# Mutations in a minibinder against MqsA

The binder covers a broad surface of MqsA, a bacterial antitoxin and HTH-type transcriptional regulator. That surface takes in an exposed strand edge with acidic loops nearby, the helix that follows the strand, and a patch of basic side chains. All structures and binding effects described here are computed predictions, not measurements.

Target sequence: MKCPECGHKMSIETKDITHTYKGKSTIIKNATGKYCSECDEFTFSLDEAQRVSDEMMAFNKSVNSSIVDPEYIVTVRKKLNLTQAEANKMFGGGPNAFSRYETGKALPPQSLVQLFQLLDRHPHLLQEIKNPPPNNTTSGGSLAYA

Starting binder, 77 residues: MKKRVIKNMVKYIERFIETSEVLISMNTEDKLIPELEDGKLRFTYSDPFKEDGDLLVIEVPISELEKVKKFLEEKLQ

Co-folded model of the target and the binder:
């Protein structure tokens, strides 16, 4: 079988894969697929790719959970009486962002974590996000009293 | 987004369209992790120059892969 990228012969190989995420590494053992030594790339069947990706994602979840507890995100969102859909719209990150944060599949941005820590302590401040003061650039506004 | 990440997404999408097989590169620390979930192909990317959160999560319904591939190719110039 020839590599679609470079035309070199590929061979079926079983190798350990080093997976690195956010500066931490794990070994995914016994990955079997079509390997191109010229490109240093594997091509996997769907079943093997699913296993490899599941192991990579499990490692990513463990790394993310050591940085930000996903359950803390759930707790603060519920304390603020927000659904995941409302949180996605209010805090960004795109559709399903909070589903991914709350399962550990994605790490929330540090700015969101800090904002959530502030809102956890001062939940009444959520109203300022919902109803922001009028945006103006005049010196007579709220910005001038600083 | 870095050109290298866009190139890798195009390569992954193309391989999946043509073979129903999944490409994973072994020689980069900022790998895209492909997932198949609910009829979508998802990529998660963390830029090594950013220590804060994941930079990009892109989800593509399998029915839209050709359109997304063409869009990304245009961005590579």
């Amino acid at each position: 079988m020839k590599c679609p990228e470079c035309g070199h012969k590929m061979s079926i190989e079983t190798k350990d894969i080093t997976h690195t995420y956010k500066g931490k590494s794990t070994i995914i053992k016994n990955a079997t697929g079509k390997y191109c030594s010229e490109c240093d790339e594997f091509t996997f069947s769907l079943d093997e790719a699913q296993r490899v990706s599941d192991e990579m994602m499990a490692f990513n979840k463990s790394v993310n959970s050591s940085i930000v507890d996903p359950e803390y995100i759930v707790t603060v969102r519920k304390k603020l009486n927000l659904t995941q859909a409302e949180a996605n719209k209010m805090f960004g990150g795109g559709p399903n962002a909070f589903s991914r944060y709350e399962t550990g599949k994605a790490l929330p941005p540090q700015s969101l974590v800090q904002l959530f820590q502030l809102l956890d302590r001062h939940p009444h401040l959520l109203q300022e996000i919902k109803n922001p003061p009028p945006n103006n650039t005049t010196s007579g506004g709220s910005l001038a009293y600083a | 987004m870095k050109k290298r990440v866009i190139k890798n997404m195009v390569k992954y999408i193309e391989r999946f369209i043509e073979t129903s097989e999944v490409l994973i590169s072994m020689n980069t620390e900022d790998k895209l992790i492909p997932e198949l979930e609910d009829g979508k192909l998802r990529f998660t990317y963390s830029d090594p120059f950013k220590e804060d959160g994941d930079l990009l999560v892109i989800e593509v319904p399998i029915s839209e892969l050709e359109k997304v591939k063409k869009f990304l190719e245009e961005k590579l110039q």

Each variant is compared with its parent, the best design so far. Mutations are always in the binder, and MqsA residues are marked as the target's.

1. Q: How does M26->R/F49->E affect binding to the target?
A: Neutrally: predicted binding is about the same. In a binder loop, M26 lies against target I17, D40 and F42, with a backbone hydrogen bond to target D40. R26 gives up that bond and target I17 but bonds to the backbone of target T18, while E49 only grazes the target. The pose shifts, and the gains and losses may cancel.

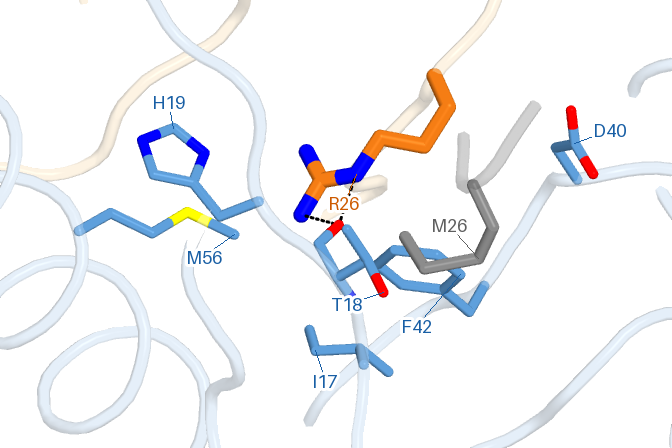
M26->R, with the old side chain in gray, the new one in orange and target residues, including I17, T18, D40 and F42, in blue. Each close-up shows one of several predicted models, with close polar atoms joined by dashes; the text counts only contacts that most of the models share.

2. Q: Is I33->M a gain or a loss for binding, in your view?
A: Seemingly neither; the prediction is a wash. I33, on the binder's second strand, rests on target H19 and M56, which methionine only brushes. The backbone of binder P34 also loses its hydrogen bond to target S53, so this region appears to tolerate looser contact.

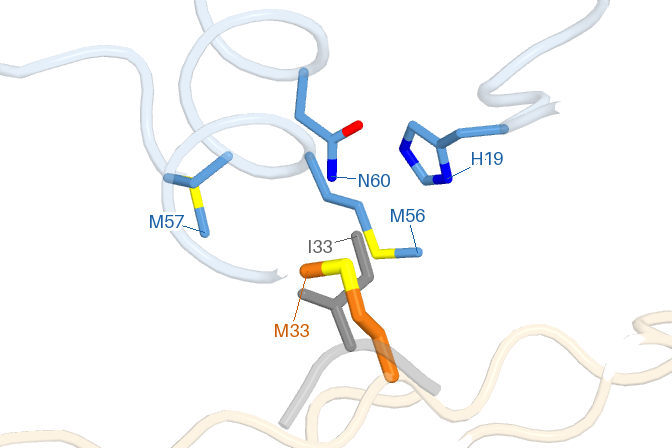
I33->M beside target H19, M56, M57 and N60.

3. Q: Does E29->R bind better or worse than the parent?
A: Neither; computed binding is about level. Neither side chain makes lasting contact with the target from this loop position, which probably explains why reversing the charge matters so little.

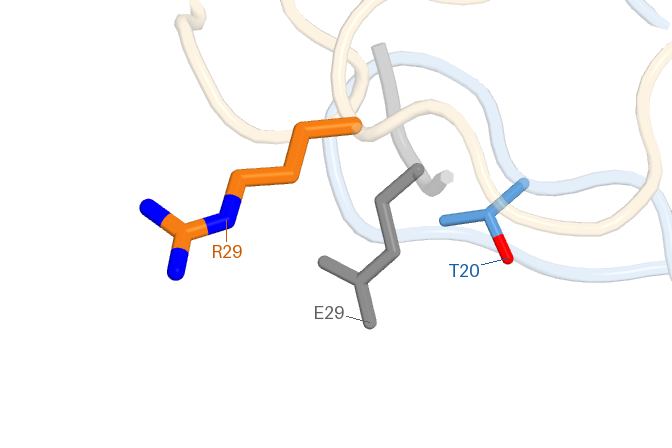
E29->R with target T20.

4. Q: Does K11->W/I24->V/V57->D damage binding?
A: It does; predicted binding suffers. No reliable pose emerges, so only the parent's contacts offer clues. Tryptophan cannot keep the salt bridge from K11, in the binder's first helix, to target E41. Valine shortens the strand side chain lying on target F44, and aspartate replaces a nonpolar contact with target R100. Any of these could be responsible.

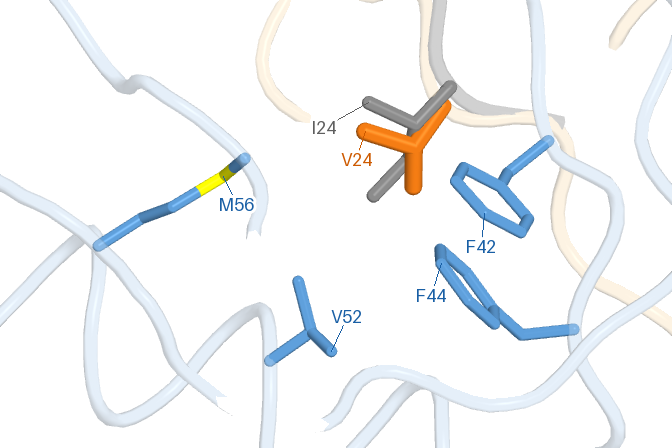
I24->V near target F42, F44, V52 and M56.

5. Q: What is the effect of R15->M/V22->S/S25->K?
A: Very unfavourable: modelled binding falls sharply, and the binder cannot be placed with confidence. In the parent, helix residue R15 forms a salt bridge with target E5 and a hydrogen bond with target T43. On the first strand, V22 pairs with the backbone of target F44 and touches target A49, while S25 is peripheral. Losing the arginine's polar contacts or the valine's strand preference and packing could each be costly.

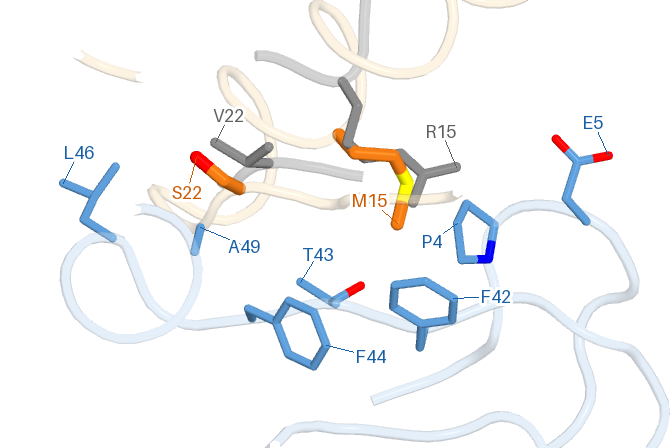
V22->S and R15->M with target P4, E5, T43, F44 and A49.

6. Q: Would you call M26->V/R42->V a gain or a loss?
A: Seemingly neither, as modelled. V26 preserves methionine's contacts with target I17, D40 and F42. On the third strand, V42 removes a positive charge from beside target R100 and K105 but makes no stable contact itself. Relieving that repulsion is apparently not enough in this combination.

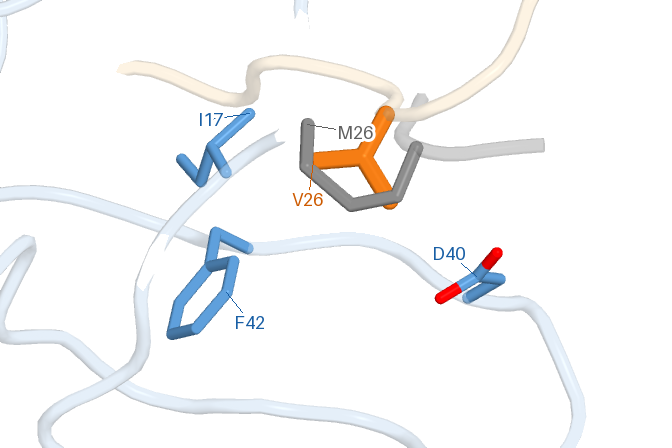
M26->V against target I17, D40 and F42.

7. Q: If I order V22->W/E59->Q, should I expect better or worse binding than the parent's?
A: Worse; predicted binding drops. With no trustworthy pose, the cause is uncertain. Tryptophan may be too bulky for the place V22 occupies beside target A49, and neutral glutamine cannot keep the salt bridge from the binder's fourth strand to target R100.

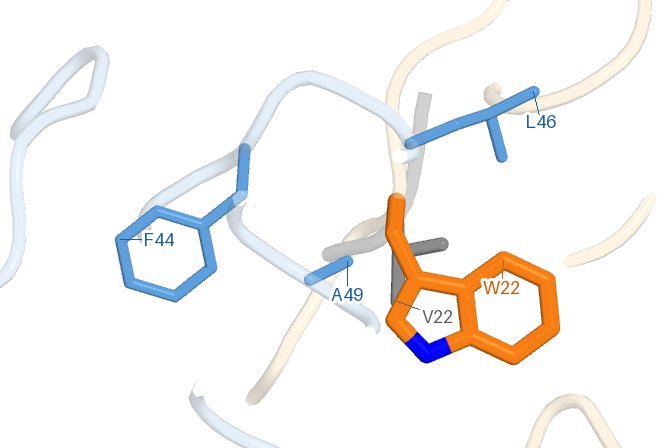
V22->W beside target F44, L46 and A49.

8. Q: Does S46->D harm binding?
A: It doesn't; computed binding is stable. S46, on the third strand, hardly reaches target Y21 and K22, whereas aspartate forms a hydrogen bond with the former and a salt bridge with the latter. The cost of desolvating a charge may offset these, as may the packing lost between binder N27 and target D40 and between binder I33 and target H19. The starting design remains the parent.

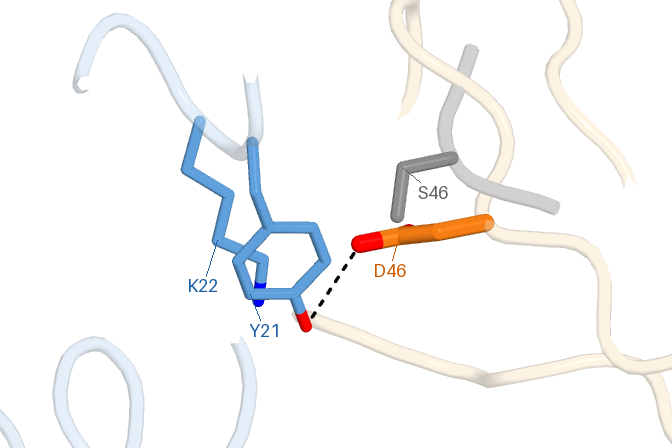
S46->D with target Y21 and K22.

9. Q: How would you characterise the effect of L55->D?
A: Favourable: predicted binding improves, and this variant becomes the parent. The loop leucine has no steady partner, but aspartate rests against target Y21 and hydrogen-bonds to it. Binder I33 also gains contact with target M57. A short hydrogen-bond acceptor seems to suit this tyrosine, and the neighbouring target K22 may favor the negative charge.

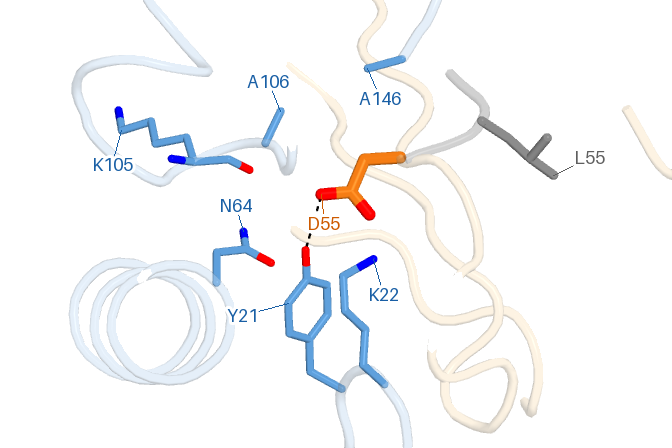
L55->D among target Y21, K22, K105 and A106.

10. Q: Is V22->Y/N27->V a gain or a loss?
A: Seemingly a large loss in predicted binding, with no dependable pose. Loop residue N27 only skims target D40 in the parent, whereas V22 sits within the strand pairing. Crowding by the tyrosine ring is a plausible cause, although every replacement of V22 so far comes with other mutations.

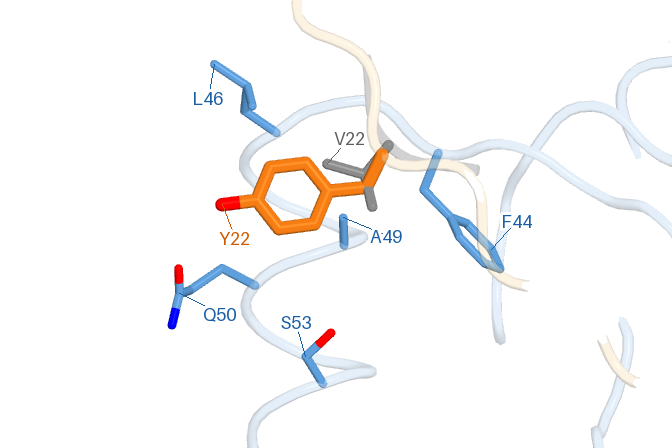
V22->Y near target F44, L46, A49, Q50 and S53.

11. Q: Does R15->H/E35->M bind better or worse than the parent?
A: Better; modelled binding improves, and both mutations carry forward. H15 keeps the hydrogen bond to target T43 and gives up the salt bridge to target E5, which binder K11 takes over as the pose shifts. On the second strand, E35 touches target M57, whereas M35 lies on target S53 and M56. A nonpolar side chain may suit this methionine-bearing helix, but neither mutation can be credited alone.

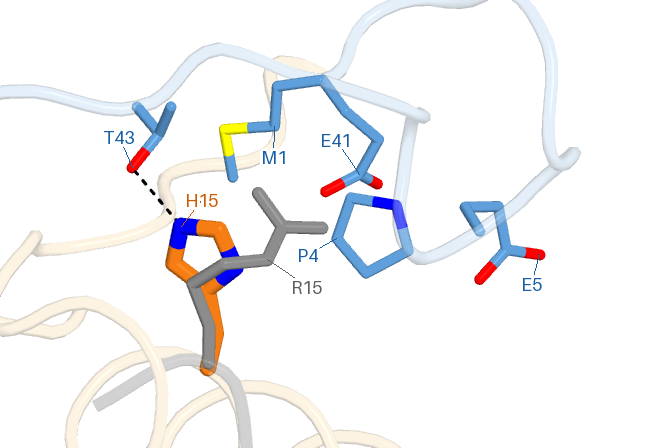
R15->H with target M1, P4, E5, E41 and T43.

12. Q: Does H15->Q/S20->M/E21->Y damage binding?
A: It does; computed binding suffers. Q15 still touches target T43 but no longer hydrogen-bonds to it. In the following loop, M20 makes only glancing contact. Y21 spreads onto target M1 and K34 but forfeits glutamate's salt bridge to target K34 and hydrogen bond to target T43. The backbone of binder V22 also loses its bond to that threonine, so the polar losses may outweigh the added packing.

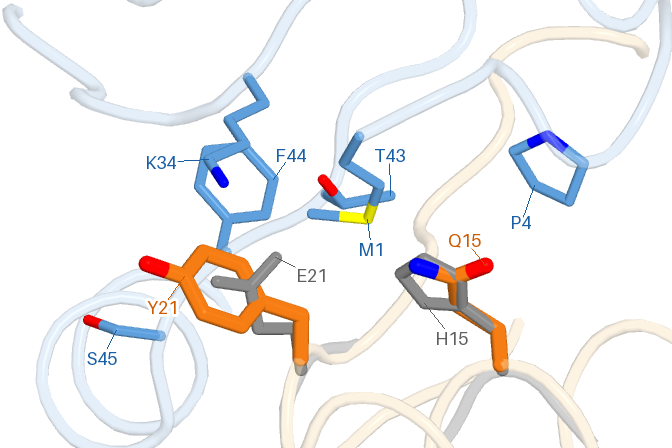
E21->Y and H15->Q with target M1, P4, K34 and T43.

13. Q: What does V57->Y do to binding?
A: The effect is unfavourable: predicted binding weakens. V57, on the fourth strand, rests against target R100, and tyrosine keeps that contact while adding a hydrogen bond. However, binder R42, D54 and D55 lose their packing with target M57, P109 and A106, respectively. The larger ring may disturb the surrounding fit.

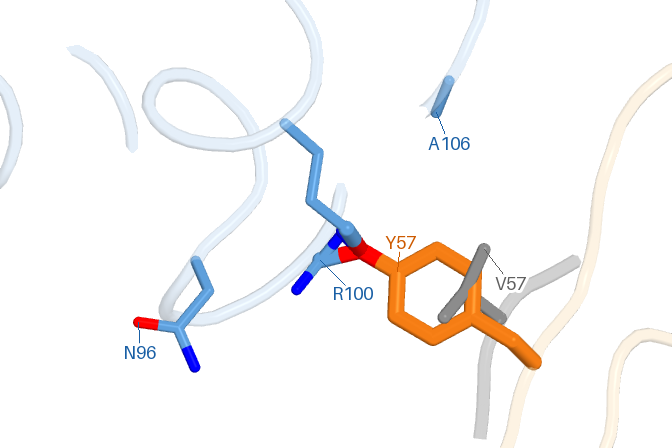
V57->Y beside target N96, R100 and A106.

14. Q: In your view, is M35->A/E37->Q/P48->T a gain or a loss?
A: Seemingly a heavy loss, by the prediction. A35 is too short to keep methionine's packing on target S53 and M56. Q37, on the same strand, trades a salt bridge with target K105 for a hydrogen bond to target D54. Loop residue P48 touches target T20 and forms backbone bonds with target K22 and G23, none of which T48 holds. The damage may be cumulative.

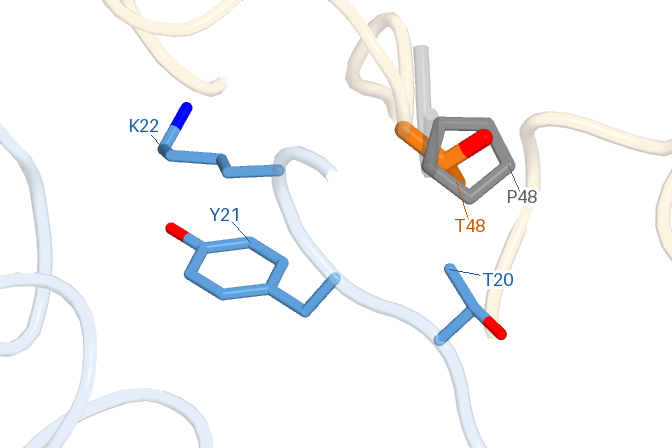
P48->T with target T20, Y21 and K22.

15. Q: Should I expect I24->Q/D54->Y to bind better or worse than the parent?
A: Better; predicted binding improves, making this the new parent. Like isoleucine, Q24 pairs with the backbone of target F42 and lies against target F42 and F44. In its loop, Y54 touches target P109 just as aspartate does. These unchanged contacts do not explain the gain.

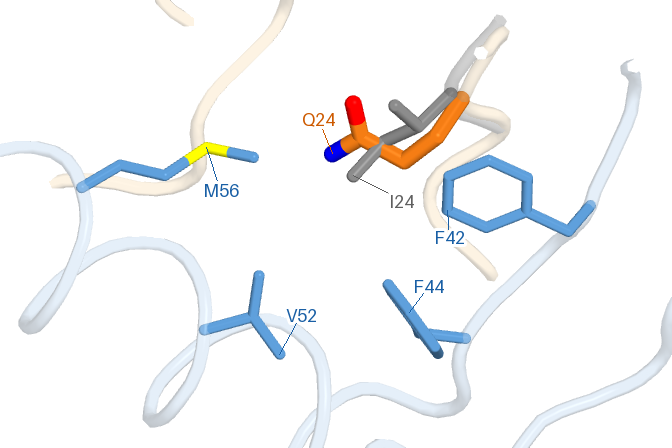
I24->Q against target F42, F44, V52 and M56.

16. Q: Does S20->N/Y54->D impair binding?
A: It doesn't; modelled binding holds steady, and the parent stays. N20 settles against target L46, which serine scarcely reaches, and the restored D54 still meets target P109. Unless the two mutations offset each other, the tyrosine contributes little.

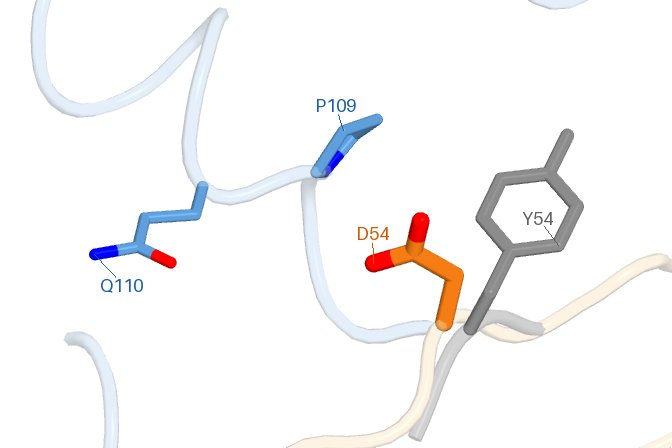
Y54->D beside target P109 and Q110.

17. Q: How does Q24->I affect binding?
A: Unfavourably: predicted binding suffers, so Q24 stays. This single reversion shows that glutamine is preferred here and suggests that it drives the gain in variant 15. Both residues make the same contacts with target F42 and F44, leaving the reason open.

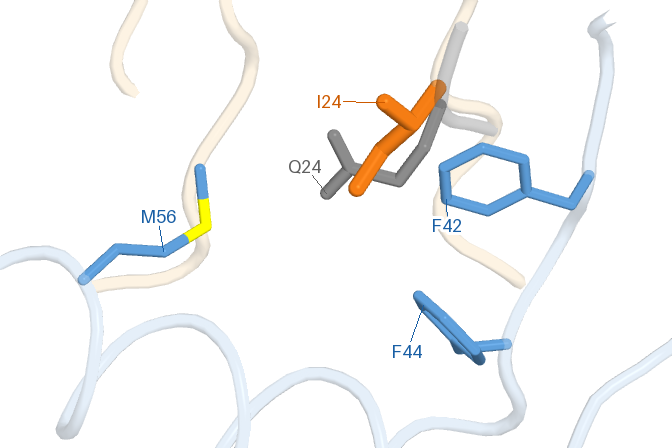
Q24->I with target F42, F44 and M56.

18. Q: Is E21->W/R42->W/S46->Y a gain or a loss?
A: Seemingly a gain in computed binding, and all three mutations are kept. W21 exchanges glutamate's polar bonds for broad contact with target M1, K34, T43, F44 and S45. W42 retains arginine's packing on target M57 and K105 and lies against target R100 without the charge repulsion. Y46 rests on target K22, which serine only brushes. Aromatic rings pack well along lysine and arginine side chains, which may explain the result, though the individual contributions are unknown.

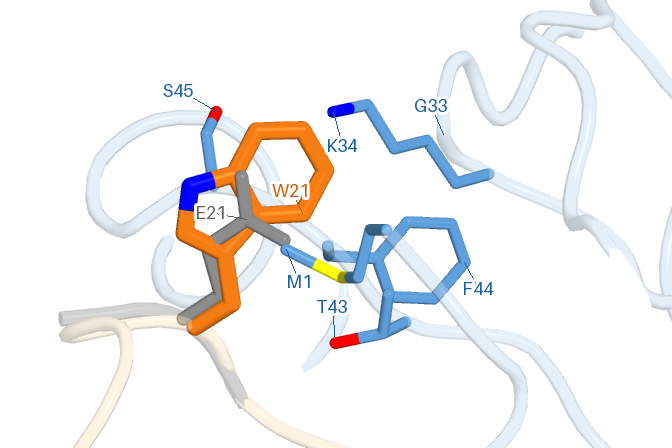
E21->W among target M1, K34, T43, F44 and S45.

Variant 18 is the best design overall and is predicted to bind far better than the start. It carries R15->H/E21->W/I24->Q/E35->M/R42->W/S46->Y/D54->Y/L55->D.

Final sequence: MKKRVIKNMVKYIEHFIETSWVLQSMNTEDKLIPMLEDGKLWFTYYDPFKEDGYDLVIEVPISELEKVKKFLEEKLQ

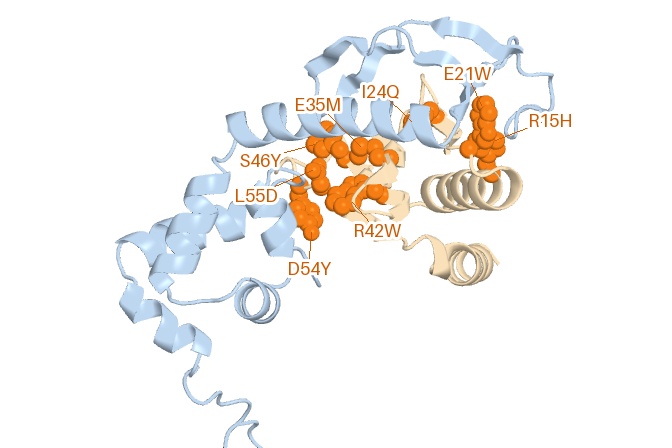
The whole final complex, with the target in pale blue, the binder in pale orange and side chains that differ from the start as orange spheres.

Against MqsA, the predictions favor a binder that pairs with the exposed strand edge, using the backbones of V22, Q24 and M26 to meet target F44, F42 and D40. They favor keeping the compact valine at binder position 22 and prefer glutamine to isoleucine at 24, while 26 is more tolerant. Alongside, the best design places a positive K11 by target E5 and E41, a hydrogen-bonding H15 on target T43, and a long nonpolar M35 on the target helix.

Around the target's basic residues, the predictions favor a mix of acids and aromatics. Binder D55, which helps on its own, meets target Y21 and K22, while binder E37 and E59 pair with target K105 and R100. Aromatic rings at binder positions 21, 42 and 46 are supported as a set.

The predictions argue against tyrosine at binder position 57. On the less direct evidence of combined mutations, they also discourage replacing V22, giving up several hydrogen bonds to target T43 at once, or stripping the contacts of binder M35, E37 and P48 together. A new hydrogen bond or salt bridge does not ensure better predicted binding when packing is lost elsewhere.